Binder edits against S-adenosylmethionine decarboxylase

The target was S-adenosylmethionine decarboxylase: MKDLAPDIYRQRFVIEGYPVRPVTDTDIQEYLSGLSAVLDMTELLSPVTHQSDQYGWAGWIHWENSGAHFYAWDKPRLFFSVDIYTCKAFEPSTALRYTQEFFNTTELESREF

The starting design was an 82-residue minibinder: SEEYVKDLSKEEMKEYREVKKKVAKMAEKEGLFPGSDRKNRLFFFEDIMAHNFKKYKKEGLSSEEMEEEISKAVRRIFMRRR

A model of the two together, with the target as the first chain:
């Protein structure tokens, strides 16, 4: 993919995994608040969550330097995905290790873009 | 995590260390750093302390208020994810 603005810093990181139990709105709020702390991102609002009767939970946080979107499915299987998009550098390994610690799971995959 | 607090004045750094000591004492007493998870949790504890101290100091909280609020954050992160 051609970089249309090499002078504008952007960092994207996706973490996905199998939680050991269904993910709740409280889990997402705590996860996103802790993610902000371990990446040192300034929160511009408290985490927002929304429930879908069909799928599960969604969550979102806005930082000064962009944010993160979190999705959790109960059907067809327990699964979560978090997309991190920032204009402030962060260590992907820190985000990954935090996510592994928070959800108490080793079944995680991640990708940088 | 020390990188997160390198902008603090000497007075603020002293306050940070005092608050951090009290929150760490609470976390040890409540079993939040168990042996199997200790290394990882201490690593994240440093980030949680640094980030939230700066946040609450900017919001004007006292040392006692920061200790209370950061202790809540530490509990939420480590207690619920056993």
């Amino acid at each position: 993919m051609k970089d249309l603005a090499p002078d504008i810093y952007r960092q994207r990181f996706v973490i996905e995994g199998y939680p050991v139990r269904p993910v709740t709105d409280t889990d997402i709020q705590e996860y996103l608040s802790g993610l902000s702390a371990v990446l040192d991102m300034t929160e511009l609002l408290s985490p927002v969550t929304h429930q879908s009767d069909q799928y599960g939970w969604a969550g979102w946080i806005h930082w000064e330097n962009s944010g993160a979107h979190f999705y959790a499915w109960d059907k067809p299987r327990l699964f979560f995905s978090v997309d991190i998009y920032t204009c402030k550098a962060f260590e992907p390994s820190t985000a990954l290790r935090y996510t592994q610690e928070f959800f108490n799971t080793t079944e995680l995959e991640s990708r940088e873009f | 995590s020390e990188e997160y607090v390198k902008d603090l004045s000497k007075e603020e750094m002293k306050e940070y260390r005092e608050v951090k000591k009290k929150v760490a004492k609470m976390a040890e007493k409540e079993g939040l750093f168990p042996g199997s998870d200790r290394k990882n949790r201490l690593f994240f504890f440093e980030d949680i302390m640094a980030h939230n101290f700066k946040k609450y100091k900017k919001e004007g909280l006292s040392s006692e208020e920061m200790e209370e609020e950061i202790s809540k954050a530490v509990r939420r992160i480590f207690m619920r994810r056993r």

All structures and binding outcomes here were predicted rather than measured, so experiments might show something different.

1. The first round tried R80E in the binder's third helix, where Arg80 only grazed the target's Arg21 and Glu30. Predicted binding stayed about the same, and the starting design was retained. Glu80 made no lasting contact, while neighbouring Arg81 formed a salt bridge with target Glu30. Arg80 had probably contributed too little here for a charge reversal to matter.

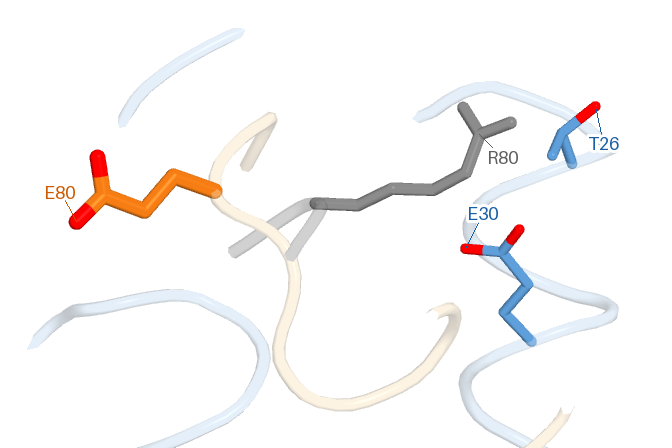
R80E with target Thr26 and Glu30, showing the old side chain in gray, the new one in orange and the target's residues in blue. Here and below, any dashes link polar atoms that lie close in one sampled model; the discussion ignores those that don't recur across predictions.

2. Next came Y4M, in a binder loop. Tyr4 had rested against the target's Asp40 and hydrogen-bonded to the backbone of its Val38. The variant was expected to be a stronger binder and became the best design so far. Met4 still lay against Asp40 but lacked the hydrogen bond, and binder Lys55 gained a salt bridge with target Glu43. Flexible methionine may have fitted more easily than a rigid ring.

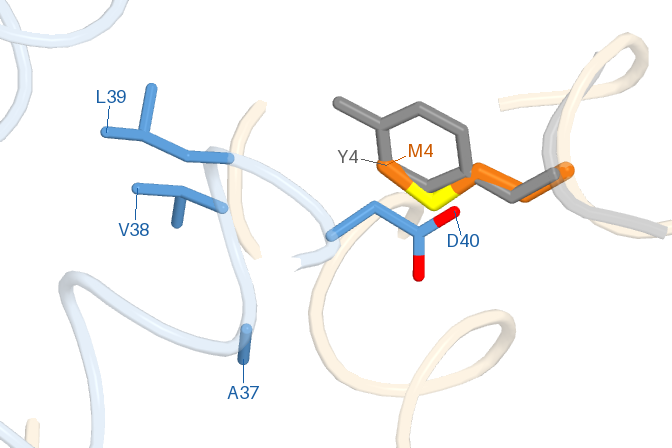
Y4M with target Ala37, Val38, Leu39 and Asp40.

3. M4E then replaced that methionine, which touched target Asp40. This gave what was expected to be a weaker binder, so Met4 stayed. Glu4 still reached Asp40, setting one negative charge beside another, and binder Asp47 lost contact with target Val38. Charge repulsion was the likely cost.

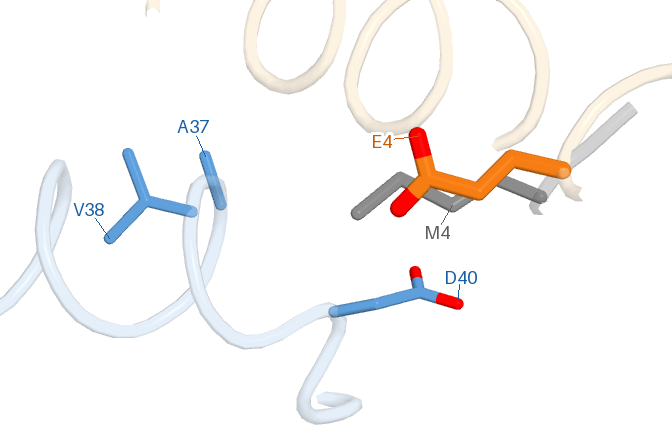
M4E with target Ala37, Val38 and Asp40.

4. R81N changed a loop residue near the binder's end, where Arg81 lay against target Phe102. The prediction was for a stronger binder, and the edit was kept. Asn81 made a backbone hydrogen bond with target Arg21. Binder Arg82 formed salt bridges with the target's Asp27 and Glu30, although it also approached the positive Arg21. The smaller residue perhaps let the tail settle into a better arrangement.

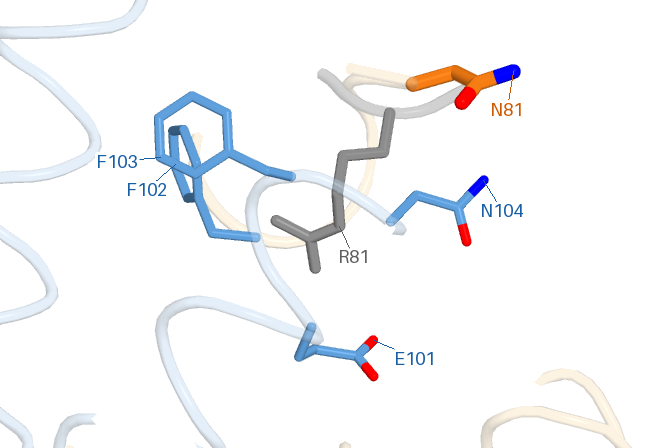
R81N with target Glu101, Phe102, Phe103 and Asn104.

5. This round applied I48S + K55R to the binder's second helix. Ile48 had just brushed target Ala37, and Lys55 had held the salt bridge to target Glu43. The result was expected to be a far weaker binder, and both edits were dropped. Ser48 still brushed Ala37, but Arg55 found no stable partner. Binder His51 also lost target Ser36, and binder Ile77 lost target Gly34. Replacing a hydrophobic side chain with a small polar one may have loosened the helices, though the effects of the two edits could not be separated.

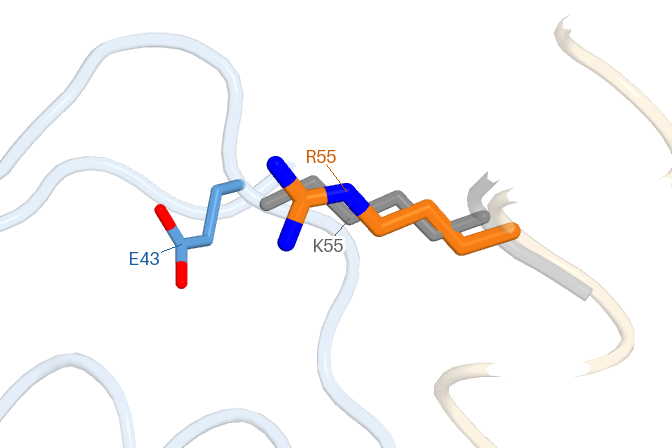
K55R with target Glu43.

6. K39E + D47K also fell in the second helix, where Lys39 had no regular target contact and Asp47 touched target Val38. Expected to be a stronger binder, this variant became the best design so far. Glu39 remained unengaged, while Lys47 lay against the target's Val38 and Thr94. Lysine's long carbon chain may have suited that surface better than a short acid, but neither edit was tested alone.

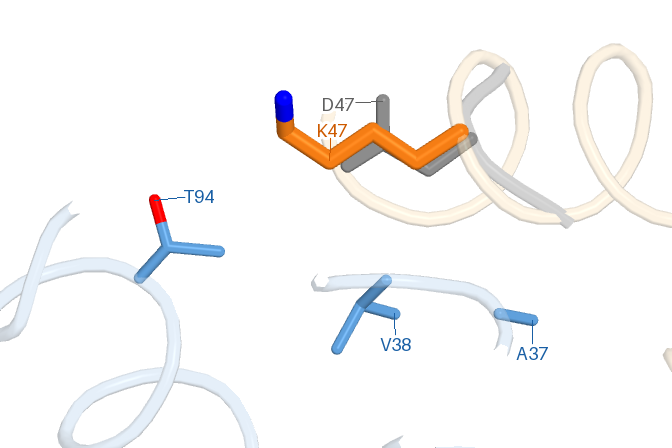
D47K with target Ala37, Val38 and Thr94.

7. F44I + H51K altered the same helix. Phe44 had sat against the target's Val38, Arg97 and Tyr98. His51 had touched its Ser36, Ala37, Asp40 and Met41, with a hydrogen bond to Asp40. A weaker binder was expected, so the pair was set aside. Ile44 touched target Tyr98 and Glu101, while Lys51 kept Ala37 and formed a salt bridge with Asp40. The binder's Lys54 and Lys55 lost their salt bridges. New packing by binder Asn40 and Phe43 apparently did not repay the losses, for which either edit could have been responsible.

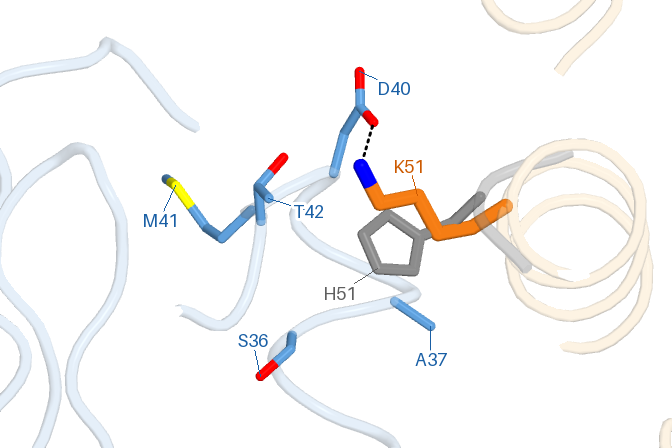
H51K with target Ser36, Ala37, Asp40, Met41 and Thr42.

8. K54Y replaced the second-helix lysine that formed a salt bridge with target Asp40. The design was expected to be a weaker binder, and Lys54 was retained. Tyr54 made no persistent target contact, although binder Arg80 now touched target Asp27. The simplest reading was that a neutral ring could not stand in for the charge pair.

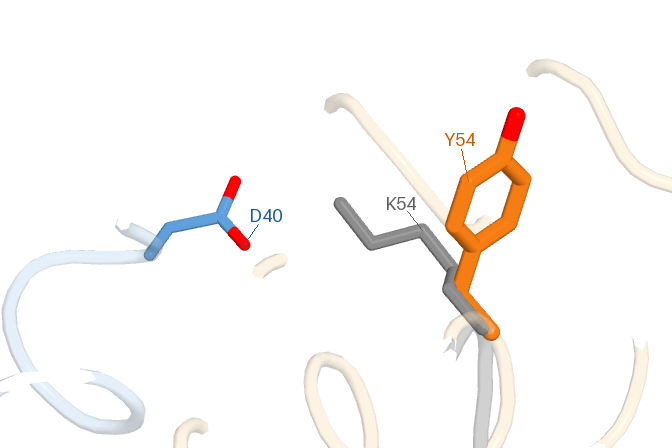
K54Y with target Asp40.

9. R41H came earlier in that helix, where Arg41 lay against target Glu101 and formed a salt bridge with it. Expected binding was essentially unchanged, so Arg41 stayed. His41 touched the same glutamate and hydrogen-bonded to it, and binder Phe43 reached target Thr94. One polar interaction seemed able to substitute for the other.

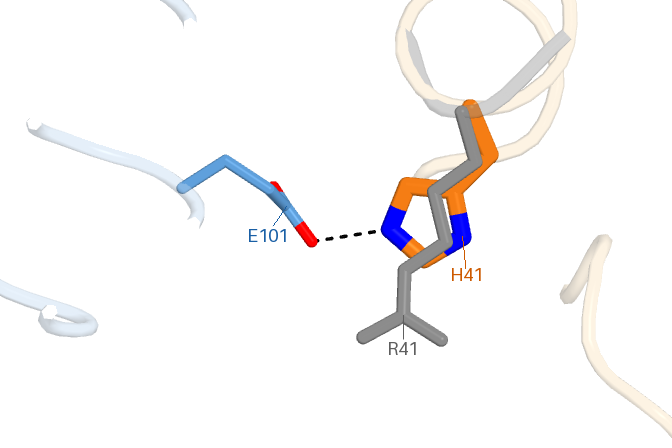
R41H with target Glu101.

10. F44L returned to the binder phenylalanine that contacted the target's Val38, Arg97 and Tyr98. This version was expected to be a stronger binder and was carried forward. Leu44 sat against Arg97, Tyr98 and Glu101. Around it, the binder's Asn40, Phe43 and Ile48 gained packing against target Arg97, Thr94 and Val38, respectively, though contacts with target Ser36 and Glu43 were lost. A smaller hydrophobic side chain may have let this part of the helix sit closer.

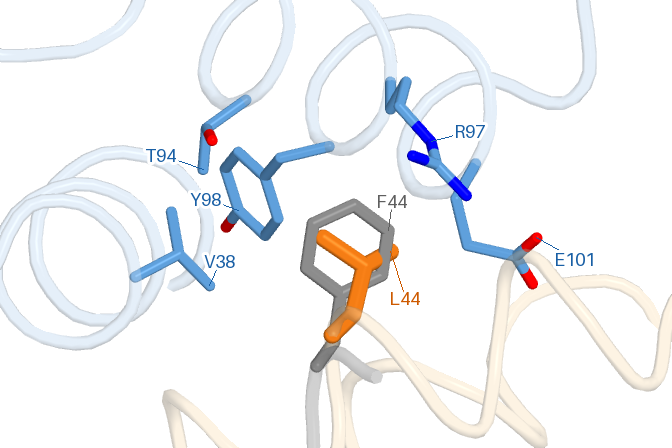
F44L with target Val38, Thr94, Arg97, Tyr98 and Glu101.

11. E39D + N40W changed adjacent second-helix residues. Glu39 had only skimmed target Arg97, whereas Asn40 had pressed against it and made a hydrogen bond. The pair was expected to make a much weaker binder and was discarded. Asp39 had no lasting contact. Trp40 spread over the target's Thr94, Arg97 and Glu101 and hydrogen-bonded to Glu101, and binder Asp37 gained a salt bridge with Arg97. However, binder Arg41 lost its packing and salt bridge with Glu101, and binder Phe43 left Arg97. The bulky tryptophan plausibly displaced its neighbours, though aspartate's poor fit in helices could also have contributed.

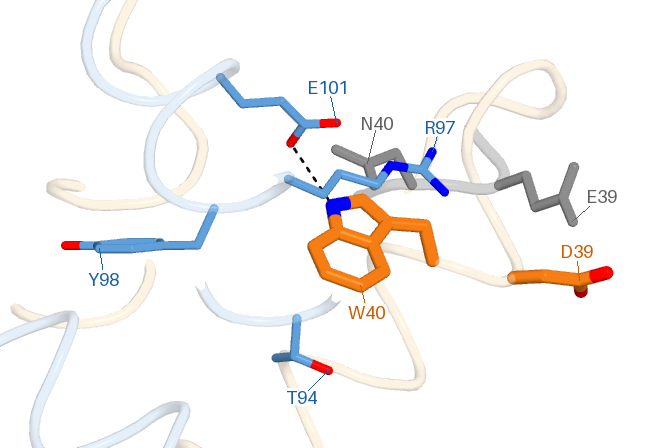
E39D + N40W with target Thr94, Arg97, Tyr98 and Glu101.

12. H51Y revisited the binder histidine, which now touched target Ala37 and Asp40 and hydrogen-bonded to the latter. Neither a stronger nor a weaker binder was expected, and His51 remained. Tyr51 covered the target's Ser36, Ala37, Asp40 and Met41, with a hydrogen bond to the Met41 backbone. Binder Leu44 shifted from target Arg97 to Val38. The broader contact and new hydrogen bond may simply have balanced the bond given up.

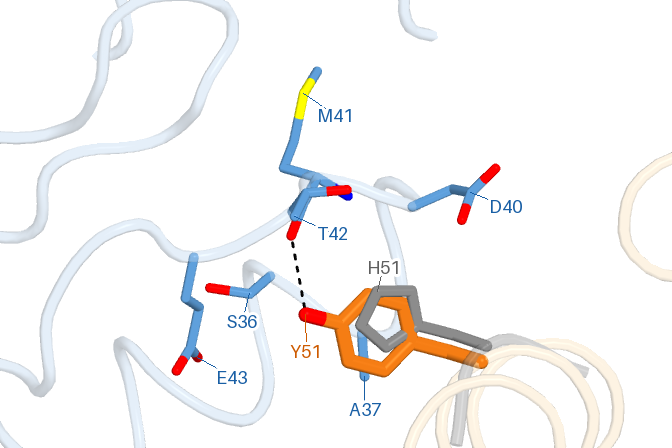
H51Y with target Ser36, Ala37 and Asp40 through Glu43.

13. A73M was in the binder's third helix, where Ala73 had no consistent contact with the target. The edit produced what was expected to be a stronger binder, and this became the best design so far. Met73 reached Ser33, Gly34 and Ala37 on a target helix, while binder Leu44 again traded target Arg97 for Val38. Those small helix residues probably left room that methionine could fill and alanine could not.

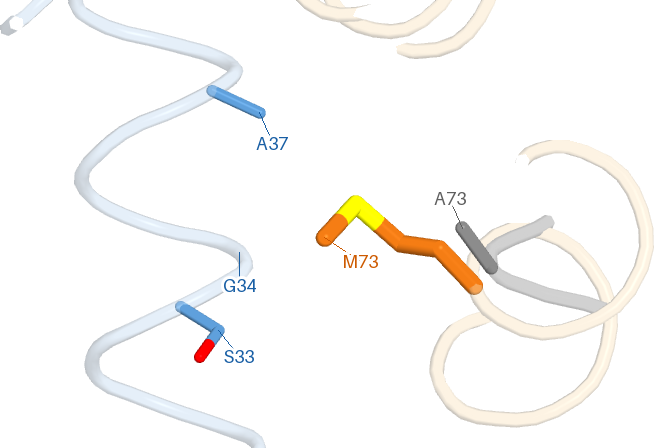
A73M with target Ser33, Gly34 and Ala37.

14. L44I + I48L exchanged isomers in the second helix. Leu44 had touched the target's Val38, Tyr98 and Glu101, and Ile48 had also touched Val38. The variant was expected to be a weaker binder, so neither edit was kept. Leu48 held on to Val38, but Ile44 reached only Tyr98 and Glu101, and binder Met73 lost target Gly34. Isoleucine branches closer to the backbone and may have fitted position 44 poorly. That agreed with round 7, although both rounds included another edit.

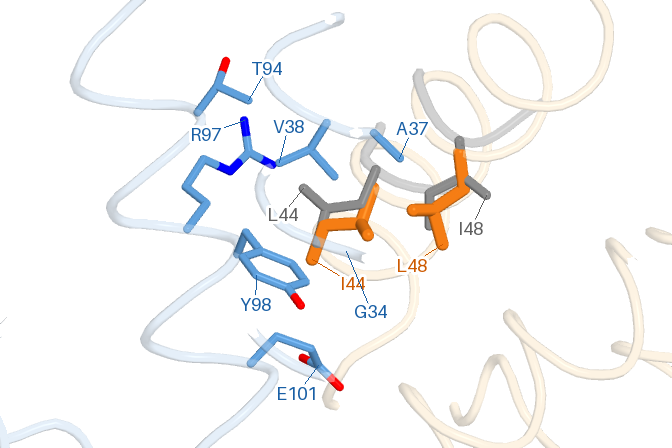
L44I + I48L with target Gly34, Ala37, Val38, Thr94, Arg97, Tyr98 and Glu101.

15. F43E replaced a second-helix ring that rested on target Thr94 and Arg97. Predicted binding was comparable, and Phe43 stayed. The new glutamate formed a salt bridge with Arg97, which perhaps made up for the ring's packing. Other contacts moved both ways. Among them, binder Lys55 and Arg76 gained salt bridges with the target's Glu43 and Asp27, while binder Lys54 lost its bridge to target Asp40.

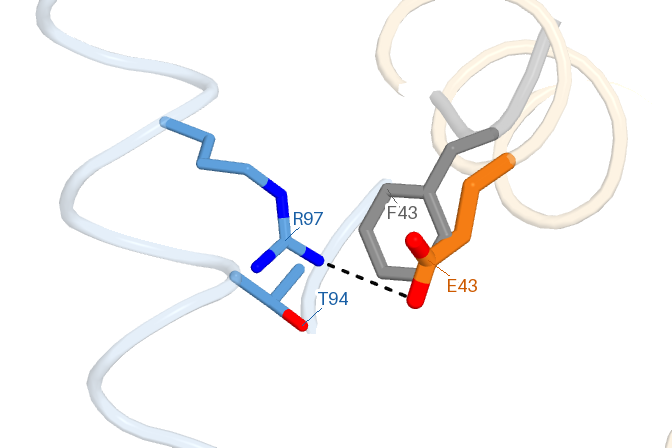
F43E with target Thr94 and Arg97.

16. F43L replaced the same ring, again lying on target Thr94 and Arg97. Here the expectation was a weaker binder, and the edit was not adopted. Leu43 scarcely reached Arg97, although binder Lys47 gained a salt bridge with target Glu91. Leucine presumably offered Arg97 neither the broad face of phenylalanine nor the opposite charge of glutamate.

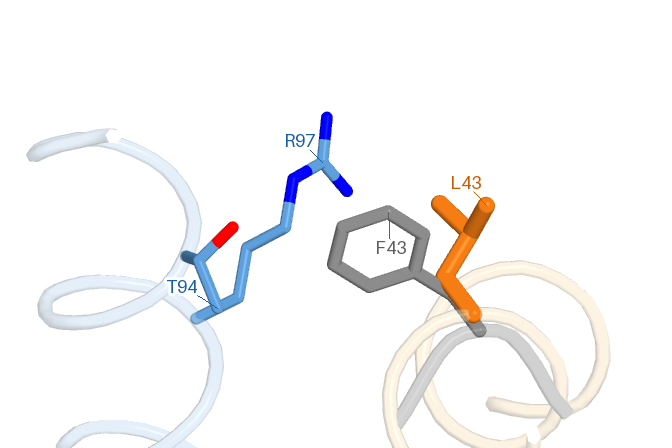
F43L with target Thr94 and Arg97.

17. K47N changed the binder lysine that lay along target Val38 and Thr94. The variant was expected to bind about equally well, leaving Lys47 in place. Asn47 gave up Thr94 but still touched Val38 and hydrogen-bonded to its backbone. This suggested that a positive charge was not essential at position 47.

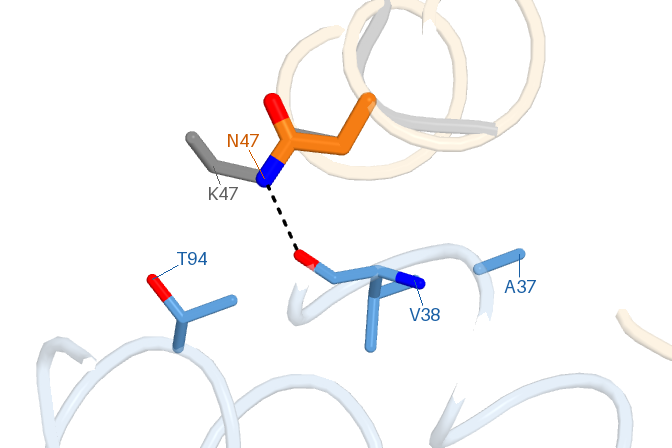
K47N with target Ala37, Val38 and Thr94.

The best design overall came from round 13 and carried Y4M + K39E + F44L + D47K + A73M + R81N. It was expected to be a far stronger binder than the starting design, and its interface was predicted with confidence.

Its sequence was: SEEMVKDLSKEEMKEYREVKKKVAKMAEKEGLFPGSDRENRLFLFEKIMAHNFKKYKKEGLSSEEMEEEISKMVRRIFMRNR

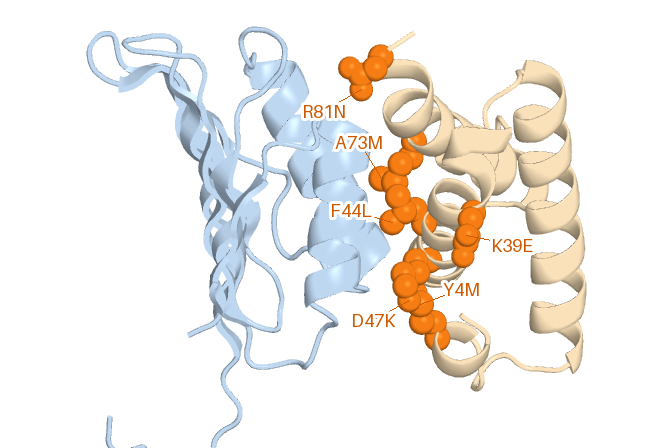
The whole final complex, with the target in pale blue, the binder in pale orange and the side chains that differ from the start as orange spheres.

The predictions favored a hydrophobic centre of the right shape, laid across two target helices. Binder Leu44 met target Val38, Tyr98 and Glu101, supported by binder Ile48 on Val38 and Ile77 on Tyr98. Binder Met73 covered the small target residues Ser33, Gly34 and Ala37. Leucine did better than phenylalanine at position 44, whereas position 73 benefited from extra length.

Around that centre, they favored partners for the target's charges. Target Asp40 was suited by methionine at binder position 4, lysine at 54 and histidine or tyrosine at 51. Target Glu101 accepted arginine or histidine at position 41. Target Arg97 was served by asparagine at position 40 and by phenylalanine or glutamate at 43. Binder position 47 took lysine or asparagine, and asparagine at 81 was preferred to arginine near target Arg21 and Phe102.

The predictions argued against an acid at binder position 4, giving up the Lys54 salt bridge for tyrosine, and leucine at 43. Less certainly, because these came in paired edits, they also argued against tryptophan at 40, isoleucine at 44 and a small polar residue at 48.